# Designing a minibinder for a MuSo2 prophage regulator

The binder covers a largely helical surface where arginines and lysines surround aromatic and aliphatic side chains. This surface belongs to the putative positive regulator of late transcription from prophage MuSo2 of Gammaproteobacteria.

Target sequence: MKTHTARDESTIDCFGFDNVSIENIEKLDDEAHRWPEAMRQIYDILKHELDNVGQDSAVALRQLSAICDAFGGMQFYLPRGHRLEKELKHLKVWQEFNGNNVQELSQKYKLSMQQIYRIIAVMRKHDTNKRQAQLF

Starting binder, 86 residues: SRDAMMLAIQDGLEEILDENDDLDDPDAFRAFADALRREGITIDEIRSGLRYIEENLEQDDDDDPEENERFRRLVERVLEFVEENA

The predicted pose of the binder on its target:
């Protein structure tokens, strides 16, 4: 008979949350209101987005753990604005570019012609560098 | 076409940015102009295209200000090079 309060420590240490049961996730979620405010806010955002796309909310705890491991104890400025949405818009411009539709992309994405030229040039260079890196 | 010309100019500028930390490299600027001229773009068209880029620099609040300033300085220096060697 296996008790859930005596989890295998070697499994937890080696693999992080790989063996976390649904019951243990629910207990951690119940206690999240006691966490530092920034930690709870990040968790709530991750859980909300996972729920929106129909994914397992246990992934939010793993993602939070990775963020804390990388940035815990650091002070840094998180820029205002929608940096990721901008990068996704630039990717969409690049994906839709066909060689002769700069004006249409400018109107569609509400960007100047010069912004479109620069987006295309930047994305083309990144794509070339990625393919060259894969050859090595 | 004008779009093809502007894209070629922009591609060349991005190549200078990627390959040169020193934005004051006349050999890189000459190579840039020579490559465009081999594609049939005249020196007057290169100058006009660079002026258009300089006059239409726009910054998003979310952009990295260091990268935008680096690009602005590059455009300024390449334009100066082309105007001095025309």
């Amino acid at each position: 008979m296996k008790t859930h309060t005596a989890r295998d420590e070697s499994t937890i240490d080696c693999f992080g949350f790989d063996n976390v049961s649904i019951e243990n996730i629910e207990k951690l979620d119940d206690e999240a209101h006691r966490w530092p405010e920034a930690m709870r806010q990040i968790y709530d955002i991750l859980k909300h987005e996972l729920d929106n796309v129909g994914q397992d909310s246990a992934v939010a705890l793993r993602q939070l753990s990775a963020i804390c491991d990388a940035f815990g104890g650091m002070q840094f400025y998180l820029p205002r604005g929608h940096r990721l949405e901008k990068e996704l818009k630039h990717l969409k411009v690049w994906q839709e570019f066909n060689g002769n539709n700069v004006q249409e992309l400018s109107q569609k994405y509400k960007l100047s012609m010069q912004q479109i030229y620069r987006i295309i040039a930047v994305m083309r260079k990144h794509d070339t560098n990625k393919r060259q890196a894969q050859l090595f | 076409s004008r779009d093809a010309m502007m894209l070629a100019i922009q591609d060349g500028l991005e190549e200078i940015l990627d390959e040169n930390d020193d934005l004051d490299d006349p050999d890189a600027f000459r190579a840039f102009a020579d490559a465009l001229r081999r594609e049939g773009i005249t020196i007057d068209e290169i100058r006009s295209g660079l002026r258009y880029i300089e006059e239409n620099l726009e910054q998003d609040d979310d952009d990295d200000p260091e990268e935008n300033e680096r690009f602005r300085r590059l455009v300024e220096r390449v334009l100066e090079f082309v105007e001095e060697n025309a």

All structures, and all judgments of whether binding rises, falls or holds, are computed rather than measured. Replacements are always in the binder, and each design is built on and compared with the best design so far.

## Design 1

Problem: Should I prioritize E58→A when choosing which binders to make?

Solution: There is no particular reason to, as predicted binding is about the same. Alanine rests against target Q115 just as the loop glutamate does, so the charge seems dispensable. The starting design stays.

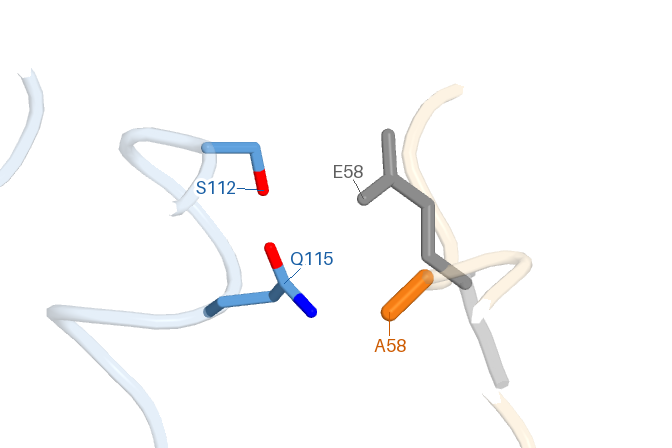
E58→A near target S112 and Q115, with the old side chain gray, the new one orange and target residues blue. These views use one predicted model apiece and draw its polar contacts as dashes; the text goes by what most predictions agree on, which may be fewer bonds.

## Design 2

Problem: Predict the consequence of R51→E and D62→E for target engagement.

Solution: Engagement is probably stronger, and both are carried forward. Position 51 in helix 3 has no lasting target contact either way, and loop position 62 only grazes the target. Elsewhere, binder D64 gains a salt bridge to target R83. A more negative binder may suit this basic surface, but neither replacement can be credited alone.

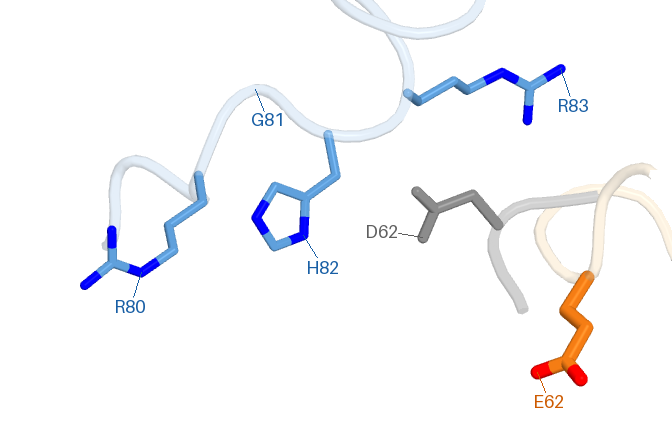
D62→E near target R80, G81, H82 and R83.

## Design 3

Problem: In your opinion, do E14→F, N68→W and F71→Y together push affinity up or down?

Solution: Predicted affinity goes far down, so the set is dropped. F14 in helix 1 adds contact with target R118. In helix 4, W68 trades a hydrogen bond to R118 for packing, and Y71 adds a hydrogen bond to target Q114. Binder E15 and D64 lose their salt bridges to target K125 and R83. Larger rings may crowd R118, though the blame cannot be divided.

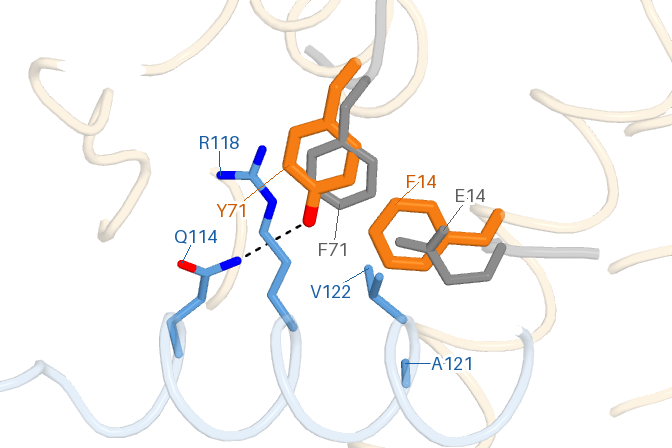
E14→F and F71→Y near target Q114, R118, A121 and V122.

## Design 4

Problem: Does D64→N hurt binding?

Solution: Yes, it is predicted to hurt, and D64 stays. The loop aspartate forms a salt bridge with target R83, which asparagine hardly reaches. Their shapes are similar, so the lost charge is the likely cause.

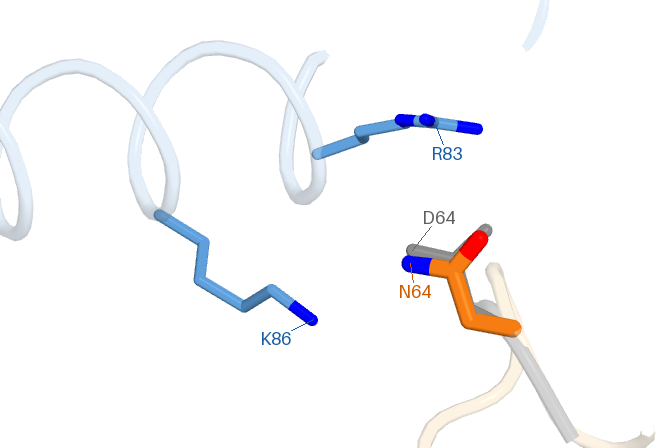
D64→N near target R83 and K86.

## Design 5

Problem: Does the variant with D11→T and F71→Q bind less well than the best design so far?

Solution: Yes, less well in the model, and it is set aside. Short, neutral T11 in helix 1 gives up the salt bridge to target R124. Q71 still lies against target R118 and adds a hydrogen bond, but binder E15 and D64 lose their salt bridges. Weaker charge pairing plausibly outweighs the gain.

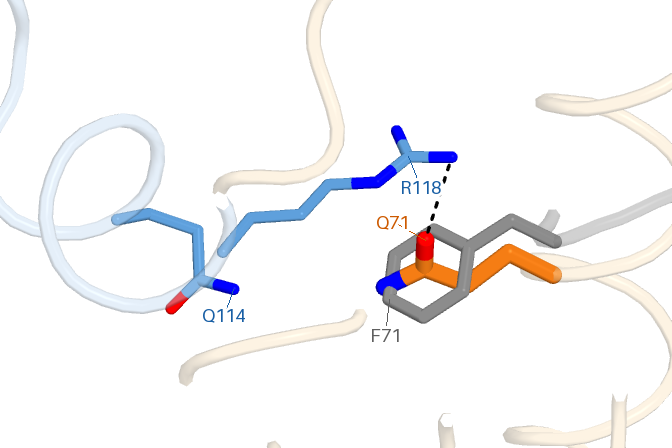
F71→Q near target Q114 and R118.

## Design 6

Problem: Describe the binding consequence of Q10→F, D18→P and E19→A.

Solution: None, by prediction, and these helix 1 replacements are not kept. F10 still packs against target Q114, Y117 and R118 but lacks glutamine's hydrogen bond to Q114. P18 loses hold of target K125, and position 19 stays out of contact. New bonds involving backbone atoms, from binder E14 to K125 and binder Y52 to Q114, may compensate.

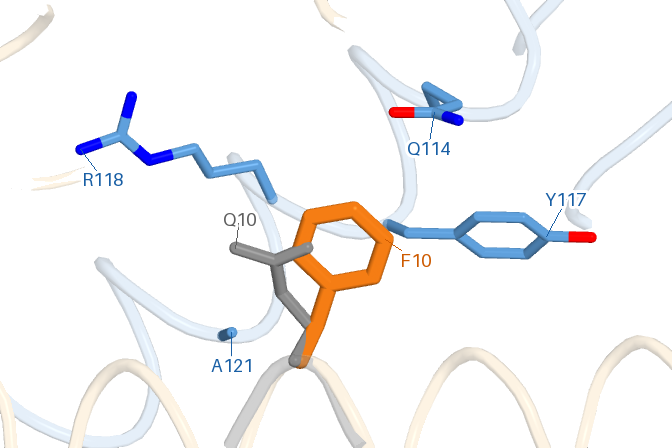
Q10→F near target Q114, Y117, R118 and A121.

## Design 7

Problem: Should I prioritize a binder with E15→D, E45→Q and D63→M?

Solution: Yes, predicted binding rises, and all three are carried forward. D15 in helix 1 preserves the salt bridge to target K125, while position 45 in helix 3 makes no steady contact. In the loop, D63 lies against target R83, whereas M63 settles among target H90, R118, I119 and V122. Binder D61 gains a backbone hydrogen bond to target K86, and binder E62 a salt bridge to target K89. Flexible, nonpolar methionine may anchor the loop, although its effect is not isolated.

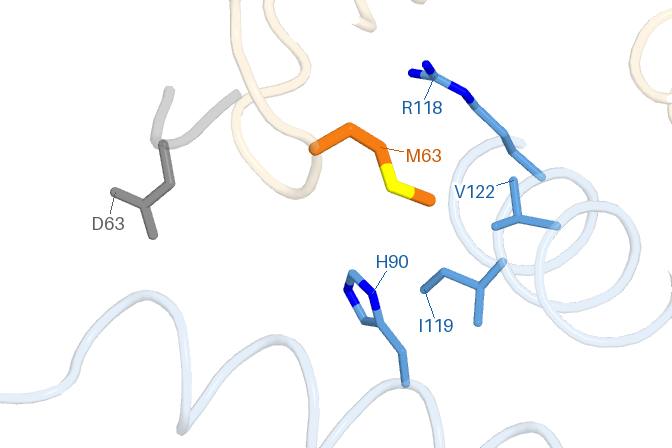
D63→M near target H90, R118, I119 and V122, with the old binder laid onto the new pose.

## Design 8

Problem: What does D3→F do to target engagement?

Solution: Engagement is probably much weaker, so D3 stays. This helix 1 aspartate fits against target V102 and Y117 and hydrogen-bonds to the tyrosine. Phenylalanine only brushes Y117, suggesting that the spot needs a small polar group.

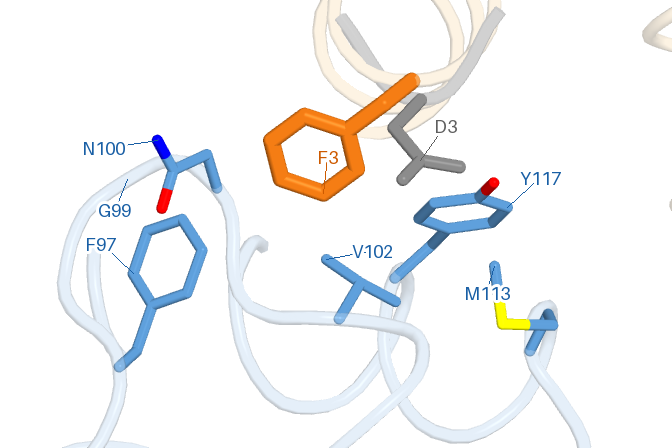
D3→F near target F97, V102, M113 and Y117.

## Design 9

Problem: Would you expect D3→W with D61→W to move affinity up or down?

Solution: Predicted affinity falls sharply, and the pair is dropped. The model cannot place this variant reliably, so its contacts are unknown. Another large ring at position 3 may disrupt the bond to target Y117, but replacing loop residue D61, beside target K86, could also contribute.

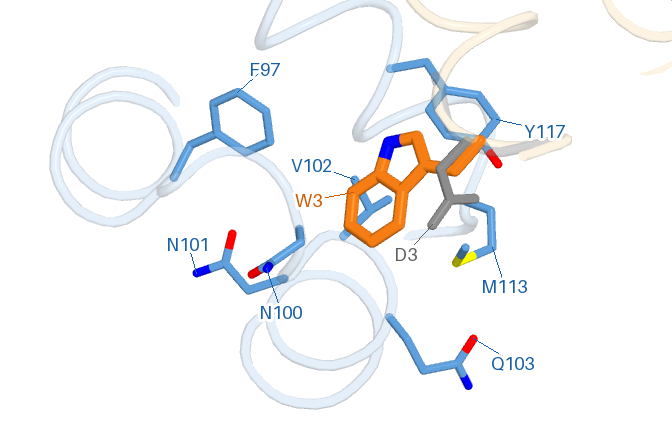
D3→W near target F97, V102, M113 and Y117, with the variant laid onto the earlier design's pose.

## Design 10

Problem: Is E14→Y harmful to binding?

Solution: Yes, the model predicts a loss, and E14 stays. Tyrosine keeps glutamate's packing on target A121 and V122 and adds a hydrogen bond to target R118, but binder Q10 loses contact with R118 and A121. As with F14, an aromatic ring may be too bulky here.

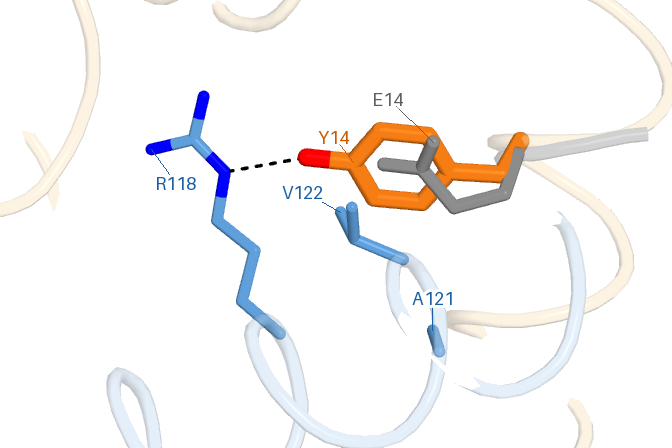
E14→Y near target R118, A121 and V122.

## Design 11

Problem: Does the variant with L7→V, Q10→E and E62→M bind less well than the best design so far?

Solution: Yes, far less well by prediction, and it is discarded. No reliable bound arrangement emerges. In the best design so far, L7 in helix 1 nestles against target F97, Y117 and I120, Q10 hydrogen-bonds to target Q114, and E62 pairs with target K89. Valine may underfill its patch and methionine cannot form a salt bridge, but the cause remains unresolved.

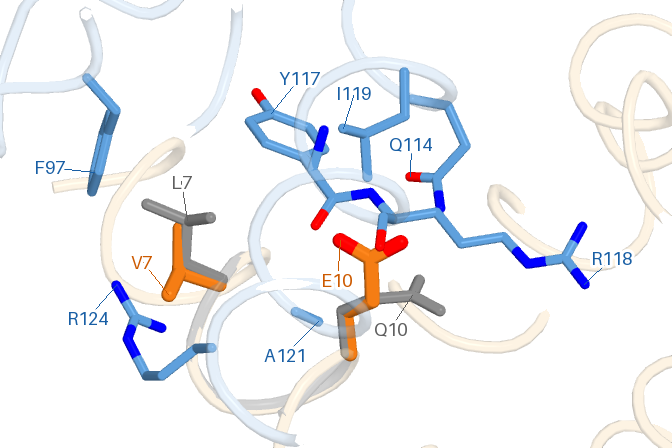
L7→V and Q10→E near target F97, Q114, Y117 and R118, with the variant laid onto the earlier design's pose.

## Design 12

Problem: What is the binding consequence of E62→N?

Solution: Decline, as computed, so E62 stays. Glutamate forms a salt bridge with target K89, hydrogen-bonds to H90 and leans on L111. Asparagine manages only a backbone hydrogen bond with H90. Both reach and charge seem to matter.

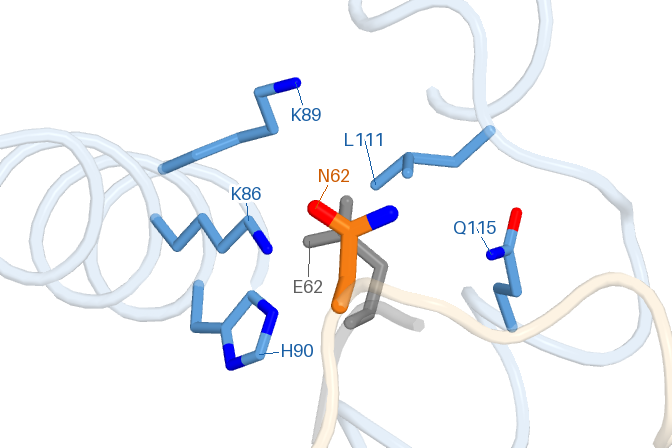
E62→N near target K86, K89, H90 and L111.

## Design 13

Problem: Does a binder with R2→A and E67→Q deserve priority?

Solution: Not particularly, since predicted binding is about level, and neither is kept. Position 2 in helix 1 goes from no steady contact to grazing target Y117. Position 67 in helix 4 skims target R118 either way. Both appear peripheral.

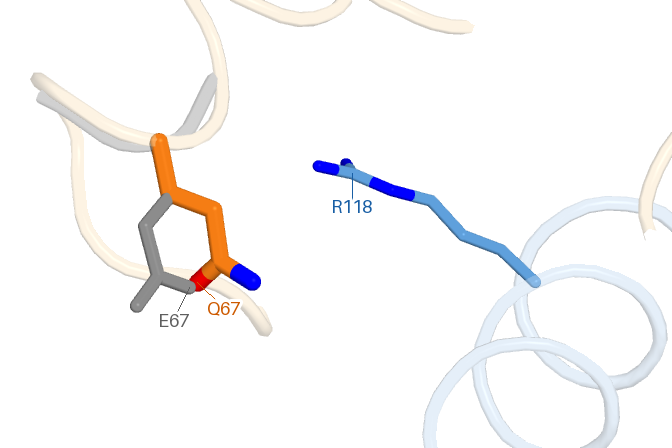
E67→Q near target R118.

## Design 14

Problem: Predict how D18→G affects target engagement.

Solution: There is probably no change, and D18 stays. Glycine gives up a salt bridge to target K125 and a hydrogen bond to target N129. The contacts do not explain this tolerance, though binder D15 may satisfy K125 well enough.

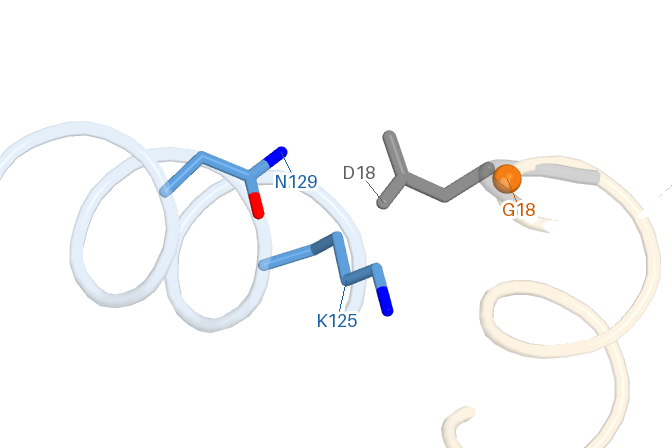
D18→G near target K125 and N129.

## Design 15

Problem: Which way do you think E19→Q pushes affinity?

Solution: Neither way, the model suggests, so E19 stays. Both side chains make only glancing contact with target K125, so the charge probably adds little.

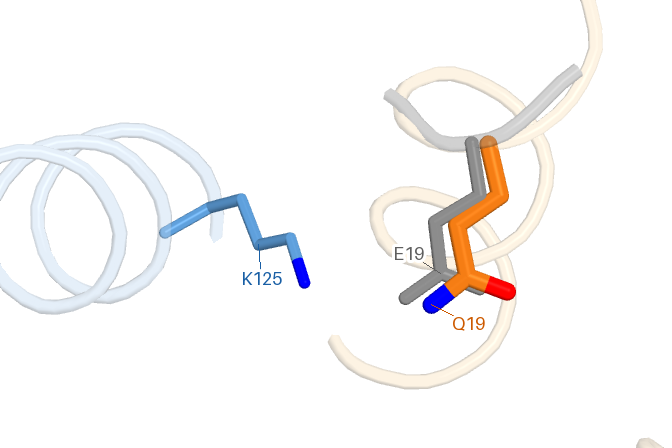
E19→Q near target K125.

## Design 16

Problem: Does E14→V hurt binding?

Solution: No, it is predicted to help, and it is kept. Valine retains the packing on target A121 and V122 and adds K125, although binder Q10 loses contact with A121. A compact nonpolar group seems to suit this patch better than a charge or a ring.

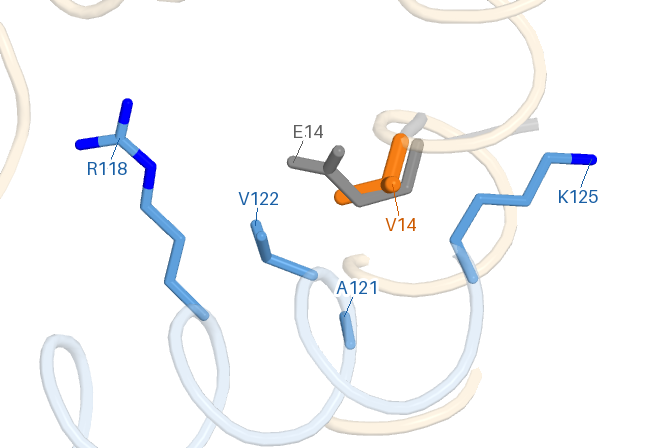
E14→V near target R118, A121, V122 and K125.

## The best design

Design 16 is the best overall, carrying E14→V, E15→D, E45→Q, R51→E, D62→E and D63→M. It is predicted to bind far better than the start, with a confidently modelled interface.

Final binder: SRDAMMLAIQDGLVDILDENDDLDDPDAFRAFADALRREGITIDQIRSGLEYIEENLEQDDEMDPEENERFRRLVERVLEFVEENA

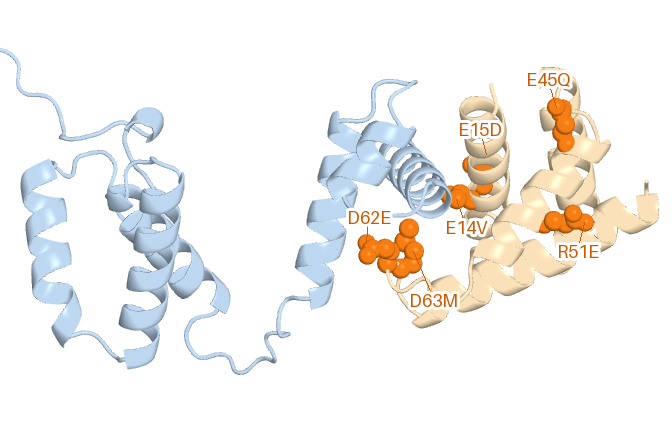
The whole final complex, with the target pale blue, the binder pale orange and side chains that differ from the start as orange spheres.

## What this target wants

The predictions favor small, polar D3 against target Y117 and compact, nonpolar V14 on target A121 and V122. Binder L7 against target F97, Y117 and I120, and binder M63 beside target I119 and V122, supply further nonpolar packing, though neither is tested alone.

They also favor acids facing the target's basic residues: E62 at K89, probably D11 at R124 and D15 at K125, and, before M63 is introduced, D64 at R83. Binder N68 and F71 hold target R118, while positions 2, 18, 19, 58 and 67 appear tolerant.

The modelled results argue against aromatic rings at positions 3 and 14, neutralizing 62 or 64, and adding bulk at several positions around target R118 at once.